# Edits to a nanobody against a Caulobacter GAF domain-containing protein

Target, a GAF domain-containing protein from Caulobacter: MFIAQIYPARDVARVAALRRLEILDTPPTVEFDQIAWSAKTLFETSAAFVSFVDEDRQWFKARAGADMVETDRSASFCSHCIAYRNPLWIEDARDDPRVFDNPFVTGAPFIRFYAGAPIRDVDGWLLGTVCVIDTQPRAHDLRLETGLIALAGMASALLGG

Starting nanobody (VHH), numbered sequentially along the chain: QVQLVESGGGLAKPGGSLRLSCVATGTSISIPDAGWYRQAPGKDRELVAEINTDGITPYADSVKGRFTISRDDAKNAVYLQMSDLKSEDTAVYYCNIEKYLPYGPGGGIVDYWGQGTRVTVSS

Predicted structure:
Amino acid sequence: MFIAQIYPARDVARVAALRRLEILDTPPTVEFDQIAWSAKTLFETSAAFVSFVDEDRQWFKARAGADMVETDRSASFCSHCIAYRNPLWIEDARDDPRVFDNPFVTGAPFIRFYAGAPIRDVDGWLLGTVCVIDTQPRAHDLRLETGLIALAGMASALLGG
Amino acid sequence: QVQLVESGGGLAKPGGSLRLSCVATGTSISIPDAGWYRQAPGKDRELVAEINTDGITPYADSVKGRFTISRDDAKNAVYLQMSDLKSEDTAVYYCNIEKYLPYGPGGGIVDYWGQGTRVTVSS
């Protein structure tokens, strides 16, 4: 399985920045839930999330169309987005060498489409993503990607406020 | 083929300043994402600062407000201006360049390192 790797000393600093926010394992909030539902509505996908990538897990601050609270970091699509440091669009996960053998691609929920945009804290650390997934492939769409980036910017602003 | 050469280290007194330079050679492209790391004796290497192609510059908490990272793409160079130096800044400082290769070996990230430049801060 291809695992997104961030140089260890950089990831230590990033995880420390995430943990200083004290956002992990907090109750849902209207503001983050609205971002996840806006992403799901904009893309018309089966699910959307506000995801934070901790040391060993991906934890969802917000979930639209899904009940999952967290996953192992090794199975996180969002970990690839953070390593890429840019919005990530995977049209069909079966054709992507990073994720084609991912357990959420080869088994339920059989992810095909992923799009994610990074969430940053005020100091510039990449902490997570606003993302969407679907079981149907999706060709790249710049207008939808731009909307996702805007939603990630709103999530980032909430971390500063 | 990427080669990184650091310079500018040396001996400083507390409160002093140093400017580290890192020049990339053996490449025909602009420096992608870059950073400065340091390793003190007996400690793990830690991130000091990074600078992305989009100009965003995260800093370690221990150096915030005292150190400034910058880049000069025309010279293929990355700099670290260190001010208000403290004894705990004593370390070997390493320049790093990262390339994201989504289809490459090693998990999609290839790191290039310089040889290091020593900074000693003592009274």

All structures and effects here are computed, not measured, and come from comparing predicted interfaces.

## Trial 1: N52E and Y103G

Once the N52E/Y103G variant is adopted, the binder is predicted to bind the target far more tightly than the starting design does. In CDR2, N52 hydrogen-bonds to target R85, whereas E52 forms salt bridges with both R85 and R120. In CDR3, G103 gives up the tyrosine's contact with target P97. Binder D54 loses its salt bridge to target R120, and binder Y100 its hydrogen bond to target R98.

A carboxylate between two arginines is a plausible source of the gain, although this trial cannot separate the edits. Both are carried forward, and the variant becomes the incumbent.

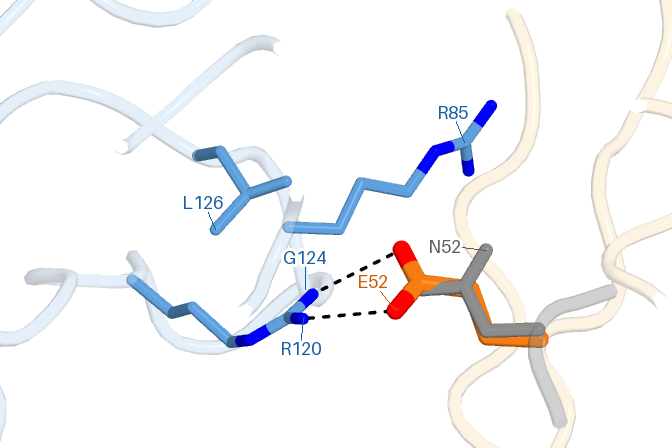
N52E with target R85, R120, G124 and L126, showing the old side chain in gray, the new one in orange and target residues in blue. Only one of the repeated predictions is pictured each time, with dashes for its possible hydrogen bonds; some don't hold up in repeat predictions, and the text doesn't count them.

## Trial 2: Y100D and I109S

Following Y100D and I109S, both in CDR3, the complex shows greatly impaired predicted binding. Binder Y100 rests against target Y84, which D100 only grazes, and S109 fails to keep the isoleucine's contact with target A83. Binder P58 also loses contact with target G124. Small polar side chains probably cover this helical patch poorly, but the loss cannot be assigned to either edit. The incumbent stands.

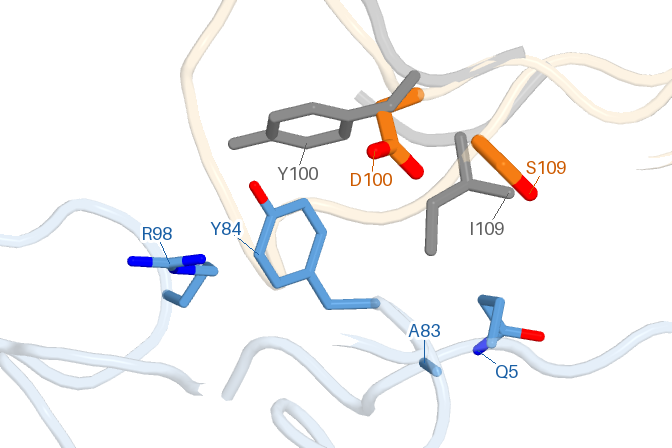
I109S and Y100D with target Q5, A83, Y84 and R98.

## Trial 3: E52T

What is modeled here is E52T, and it appears to impair binding severely. The salt bridges from binder E52 to target R85 and R120 disappear, leaving T52 in marginal contact with R120. Threonine is shorter and uncharged, so the result suggests that this site depends on the glutamate's reach, its charge or both. E52 is retained.

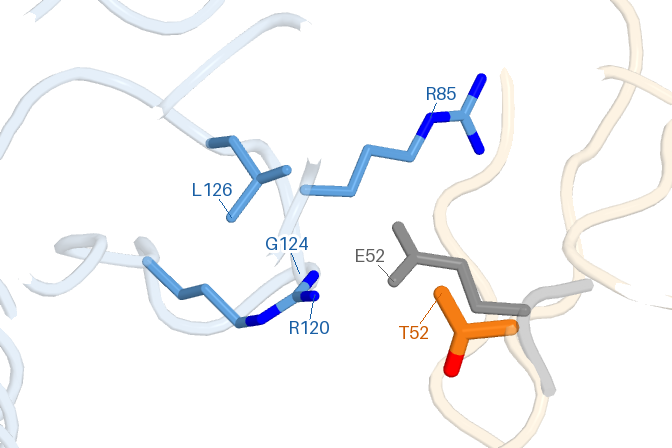
E52T with target R85, R120, G124 and L126.

## Trial 4: Y59D and Y100R

Scoring Y59D with Y100R suggests much poorer binding. Binder position 59, in CDR2, only brushes target W125 with either side chain. R100 keeps the contact with target Y84 and adds a hydrogen bond to its backbone, but brings a positive charge close to target R85. Binder E50 also stops lying against target R10. Repulsion may outweigh the new bond, though Y59D could contribute too. Neither edit is kept.

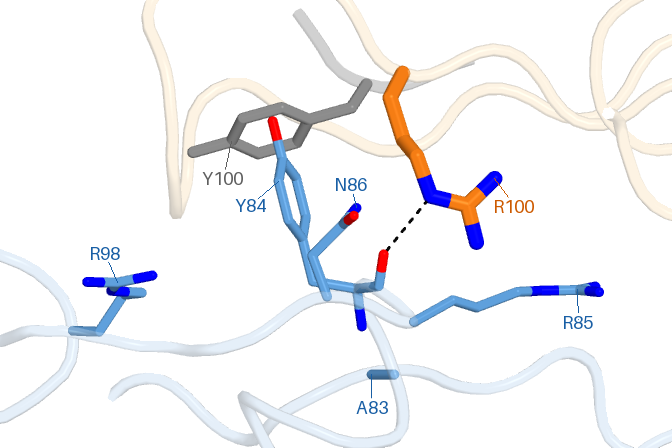
Y100R with target A83, Y84, R85, N86 and R98.

## Trial 5: I56D

Once I56D is introduced, the binder is expected to bind far more loosely. In the incumbent, CDR2 residue I56 lies against target R120 and G124. The variant cannot be placed on the target with confidence, so its contacts are unknown. An acid might seem a natural partner for R120, but the isoleucine's nonpolar surface may matter more here. The incumbent is unchanged.

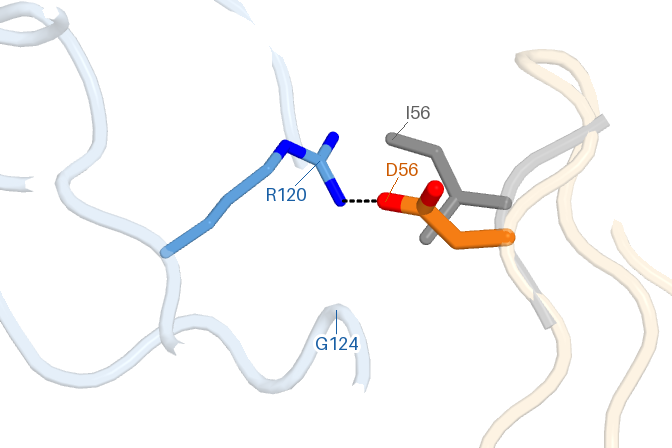
I56D with target R120 and G124.

## Trial 6: I56L

Following I56L, the modeled complex shows sharply impaired binding. Binder L56 still touches target R120 but loses the contact with G124. Leucine matches isoleucine in size and is similarly hydrophobic, which points to shape, perhaps branching at the β-carbon, as the relevant difference. The small change in contacts does not fully explain so large an effect. I56 stays.

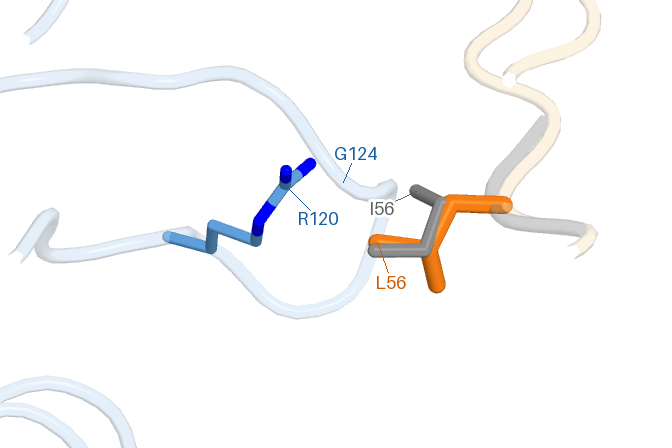
I56L with target R120 and G124.

## Trial 7: D33Y and E52Y

The variant modeled next carries D33Y and E52Y, which together appear to weaken binding greatly. In the incumbent, CDR1 residue D33 lies against target R85 and forms a salt bridge with it, while binder E52 pairs with R85 and R120. No reliable arrangement emerges for the variant. Replacing both acids with bulky neutral rings presumably removes charge pairing and may crowd the site. Both edits are discarded.

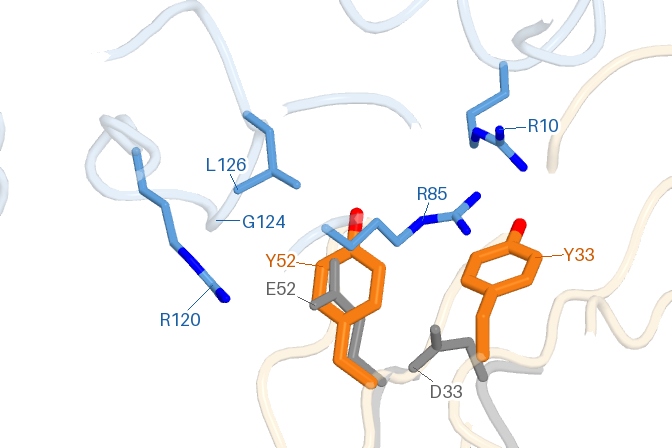
E52Y and D33Y with target R10, R85, R120, G124 and L126.

## Trial 8: E50Q and I56F

Scoring E50Q with I56F, both in CDR2, points to much weaker binding. Binder E50 forms salt bridges with target R10 and R85, whereas neutral Q50 hardly reaches either. F56 preserves the isoleucine's contacts with target R120 and G124. Binder D54 regains its salt bridge to R120, but binder L47 and P58 lose contact with target R10 and G124, respectively. The missing charge is a likely cause, although the larger ring may also disturb the fit. The incumbent remains.

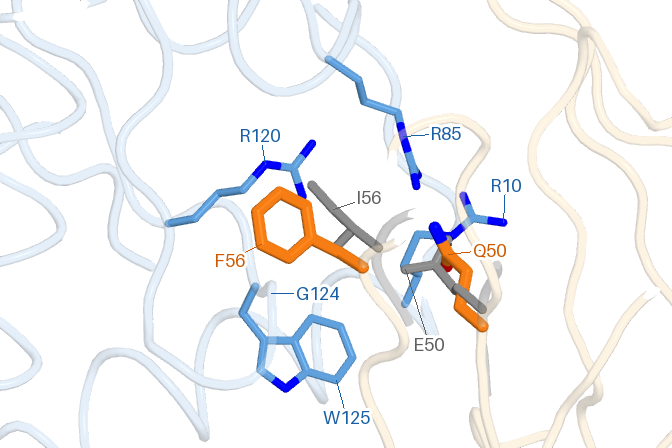
I56F and E50Q with target R10, R85, R120, G124 and W125.

## Trial 9: I56L and Y100Q

With I56L and Y100Q in place, the binder is predicted to bind far more loosely. L56 again touches target R120 without G124, while Q100 maintains the contact with target Y84. Binder P58 also loses G124, and binder E98 loses its salt bridge to target R10. Because I56L alone produces a large predicted loss, this trial says little about glutamine at position 100, except that it offers no rescue. Neither edit is carried forward.

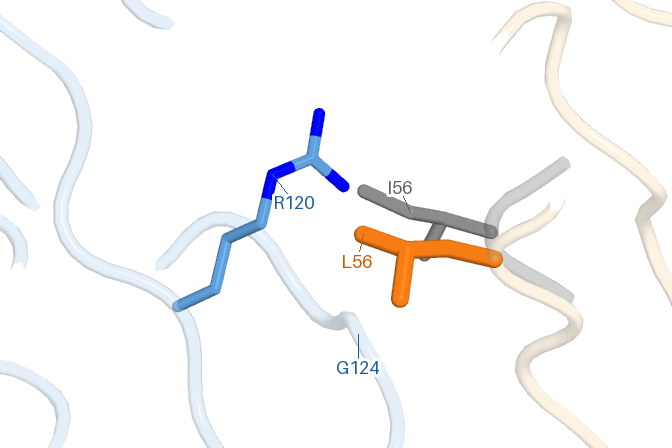
I56L with target R120 and G124.

## Trial 10: P58Q and I109R

Following P58Q and I109R, the complex shows improved predicted binding. In CDR2, Q58 keeps the proline's contacts with target G124 and W125 and adds a hydrogen bond to the G124 backbone. In CDR3, R109 replaces a nonpolar contact with target A83 by hydrogen bonds to the backbones of Q5 and A83, although its charge sits near target R10 and R85. Binder Y100 recovers its hydrogen bond to target R98.

Both new side chains can donate hydrogen bonds, which may suit exposed backbone carbonyls, but their contributions are not separated. Binder I56 loses G124 here, so that contact alone is unlikely to explain the I56L result. This variant becomes the incumbent.

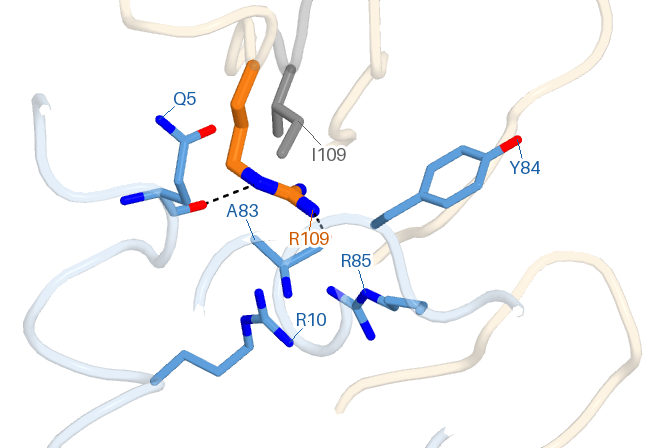
I109R with target Q5, R10, A83, Y84 and R85.

## Trial 11: E98I and D111G

Modeled together, the CDR3 edits E98I and D111G appear to impair binding heavily. Binder E98 forms salt bridges with target R10 and R85, while I98 makes only glancing contact with R85. G111 loses the aspartate's faint contact with target Y7. Binder Y100 no longer bonds to target R98, and binder R109 is no longer near target R10. The lost salt bridges are the most evident explanation, though glycine could also loosen the loop. The incumbent is kept.

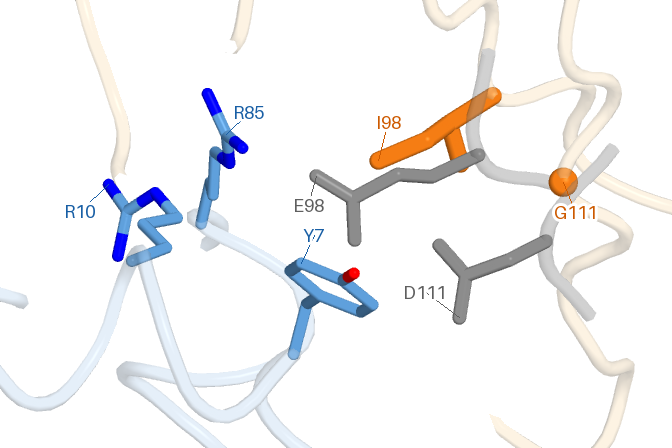
E98I and D111G with target Y7, R10 and R85.

## Trial 12: G107A

Scoring G107A suggests essentially unchanged binding. This CDR3 position trades a marginal contact with target R98 for an equally marginal one with target F2. Binder Y100 loses its hydrogen bond to R98 without evident cost, which suggests that this bond is dispensable. The added methyl group seems tolerated at the edge of the interface, but the incumbent keeps G107.

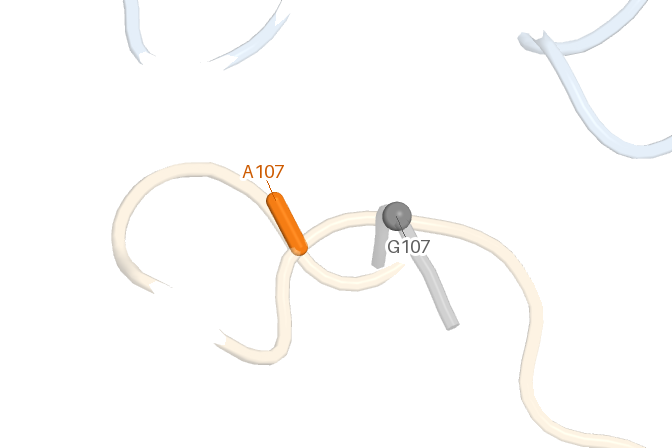
G107A, with the old binder superimposed on the new pose and no target residue near enough to draw.

## Trial 13: E98D and Y100W

Once E98D and Y100W are introduced, the binder is expected to bind more loosely. D98 preserves the salt bridges to target R10 and R85. W100 still rests against target Y84 but lacks the hydrogen bond to R98. Binder R109 gains a bond to the Y84 backbone and contact with R85, while binder E52 no longer lies against R85. Retained charge and aromatic character may explain why the loss is smaller than in trial 11, but the contacts identify no clear cause for it. The edits are dropped.

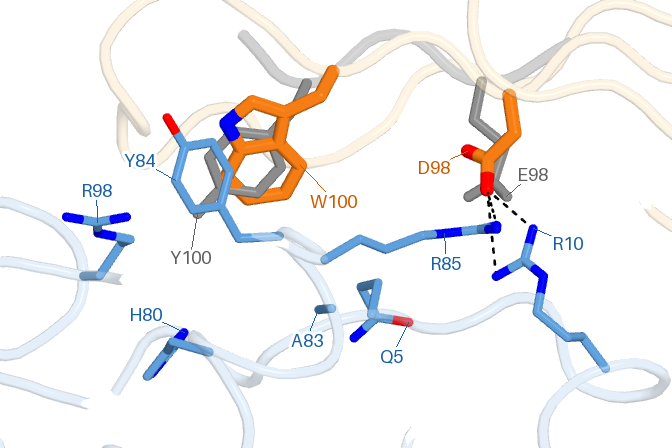
Y100W and E98D with target Q5, R10, H80, A83, Y84, R85 and R98.

## Trial 14: E52N

Following E52N, which restores the starting residue, predicted binding is greatly impaired. Binder E52 lies against target R85 and pairs with both R85 and R120, whereas the asparagine variant yields no trustworthy placement from which to read contacts. Together with E52T, this single edit supports the inference that the glutamate contributes to the gain in trial 1. The incumbent keeps E52.

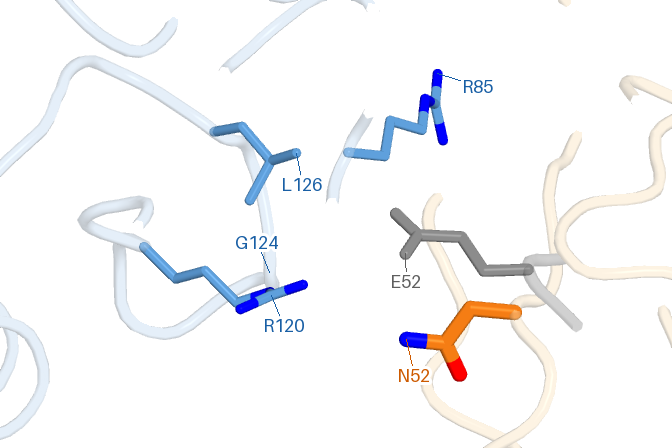
E52N with target R85, R120, G124 and L126.

## Trial 15: Q58P and Y100P

Here the model carries Q58P and Y100P, which appear to impair binding. P58 still touches target G124 and W125 but cannot supply the hydrogen bond to the G124 backbone. P100 makes no lasting contact, giving up target Y84 and R98. Binder I56 regains G124, binder E52 no longer rests on target R85, and binder R109 moves away from target R10. The lost bond, the lost ring or a constrained CDR3 could each contribute. The incumbent stands.

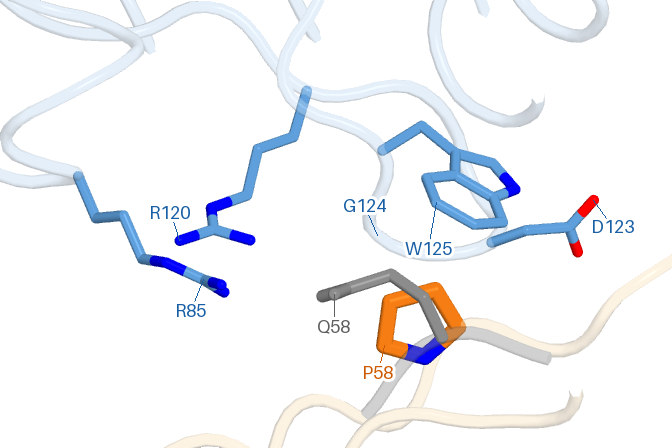
Q58P with target R85, R120, D123, G124 and W125.

## Trial 16: E52N and Q58P

Scoring the paired reversions E52N and Q58P suggests much poorer binding. N52 offers a hydrogen bond to target R85 in place of the salt bridges to R85 and R120. P58 keeps contact with target G124 and W125 but loses the backbone hydrogen bond. Binder D54 pairs with R120 again and binder I56 regains G124, evidently without compensating. E52N alone already causes a large predicted loss, so the share of Q58P is unresolved. Neither reversion is kept.

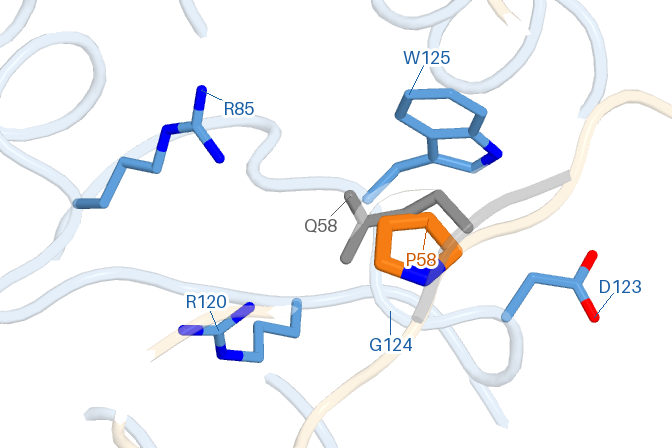
Q58P with target R85, R120, D123, G124 and W125.

## Trial 17: G104V

Once the G104V variant is adopted, the binder is predicted to bind more tightly. G104, in CDR3, has no persistent contact with the target, and V104 only skims target P97 and R98. However, binder G106 gains a backbone-to-backbone hydrogen bond with P97, and binder R109 is no longer close to the like charge of target R10. The benefit is probably indirect, with valine restricting a glycine-rich loop to a more suitable conformation. This variant becomes the incumbent.

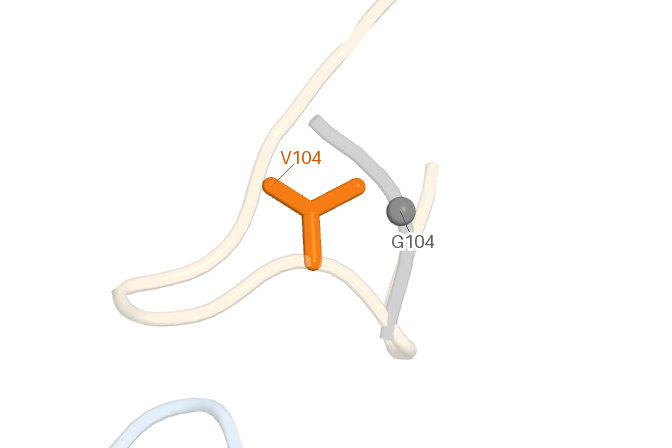
G104V, with no target residue close enough to draw.

## Trial 18: Q58P and G106Y

Following Q58P and G106Y, the modeled complex shows greatly impaired binding. P58 again keeps contact with target G124 and W125 without the hydrogen bond. Y106 rests against target R98, but the backbone bond to P97 is gone. Binder Y100 loses target A83 and its bond to R98, and binder E52 no longer lies against target R85.

New contacts from binder L47, I56 and R109 to target A13, G124 and the Y84 backbone, respectively, do not make up the difference. The loop may need glycine's conformational freedom at position 106, although that edit is not isolated. The incumbent remains.

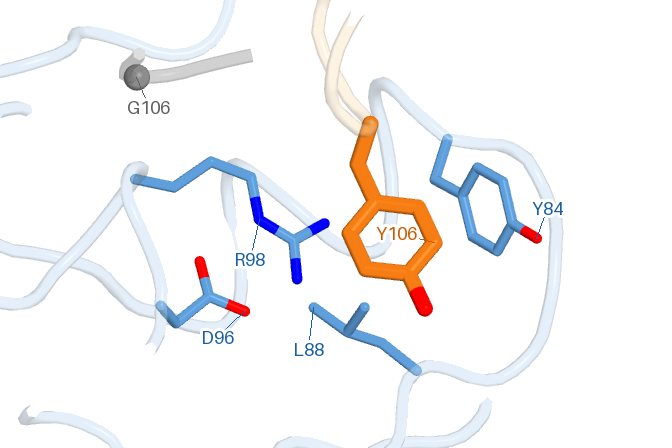
G106Y, with the old binder superimposed on the new pose, beside target Y84, L88, D96 and R98.

## Final design

The best design overall is the trial 17 variant, carrying N52E, P58Q, Y103G, G104V and I109R. It has a confidently modeled interface and is predicted to bind far better than the starting nanobody.

Final sequence: QVQLVESGGGLAKPGGSLRLSCVATGTSISIPDAGWYRQAPGKDRELVAEIETDGITQYADSVKGRFTISRDDAKNAVYLQMSDLKSEDTAVYYCNIEKYLPGVPGGGRVDYWGQGTRVTVSS

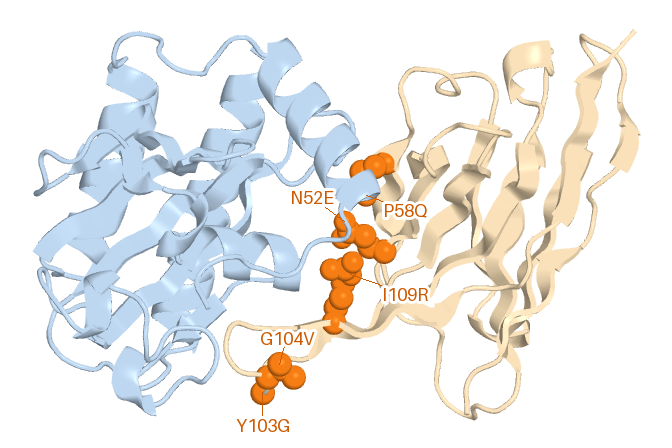
The final complex, with the target in pale blue, the binder in pale orange and side chains that differ from the start as orange spheres.

## What the predictions favor

The predictions favor acidic side chains around target R85. Binder D33, E50, E52 and E98 all pair with it in the final model, and E52 also reaches target R120. The evidence is strongest for glutamate at position 52, since the other acids are only altered alongside further edits.

Beside target R120, the predictions prefer isoleucine at binder position 56 to either leucine or aspartate. Glutamine at 58, which bonds to the backbone of target G124, is favored only in combination with R109. That arginine ends up against target Q5, I6 and Y7.

In CDR3, the preferred arrangement has tyrosine at 100 against target A83 and Y84, valine at 104, and glycine at 106 bonding to the backbone of target P97. Framework contacts remain unedited and therefore untested: binder Y37 and W113 meet target Y7, binder L47 meets target R10 and W125, and binder D61 and K64 pair with target R20 and D123, respectively.

The predictions argue against neutralizing the acids around target R85, reshaping binder position 56 or replacing binder Y100, although the last is never tested alone. Extra positive charge near R85 calls for caution, since it appears both in the disfavored Y100R variant and in the favored I109R variant.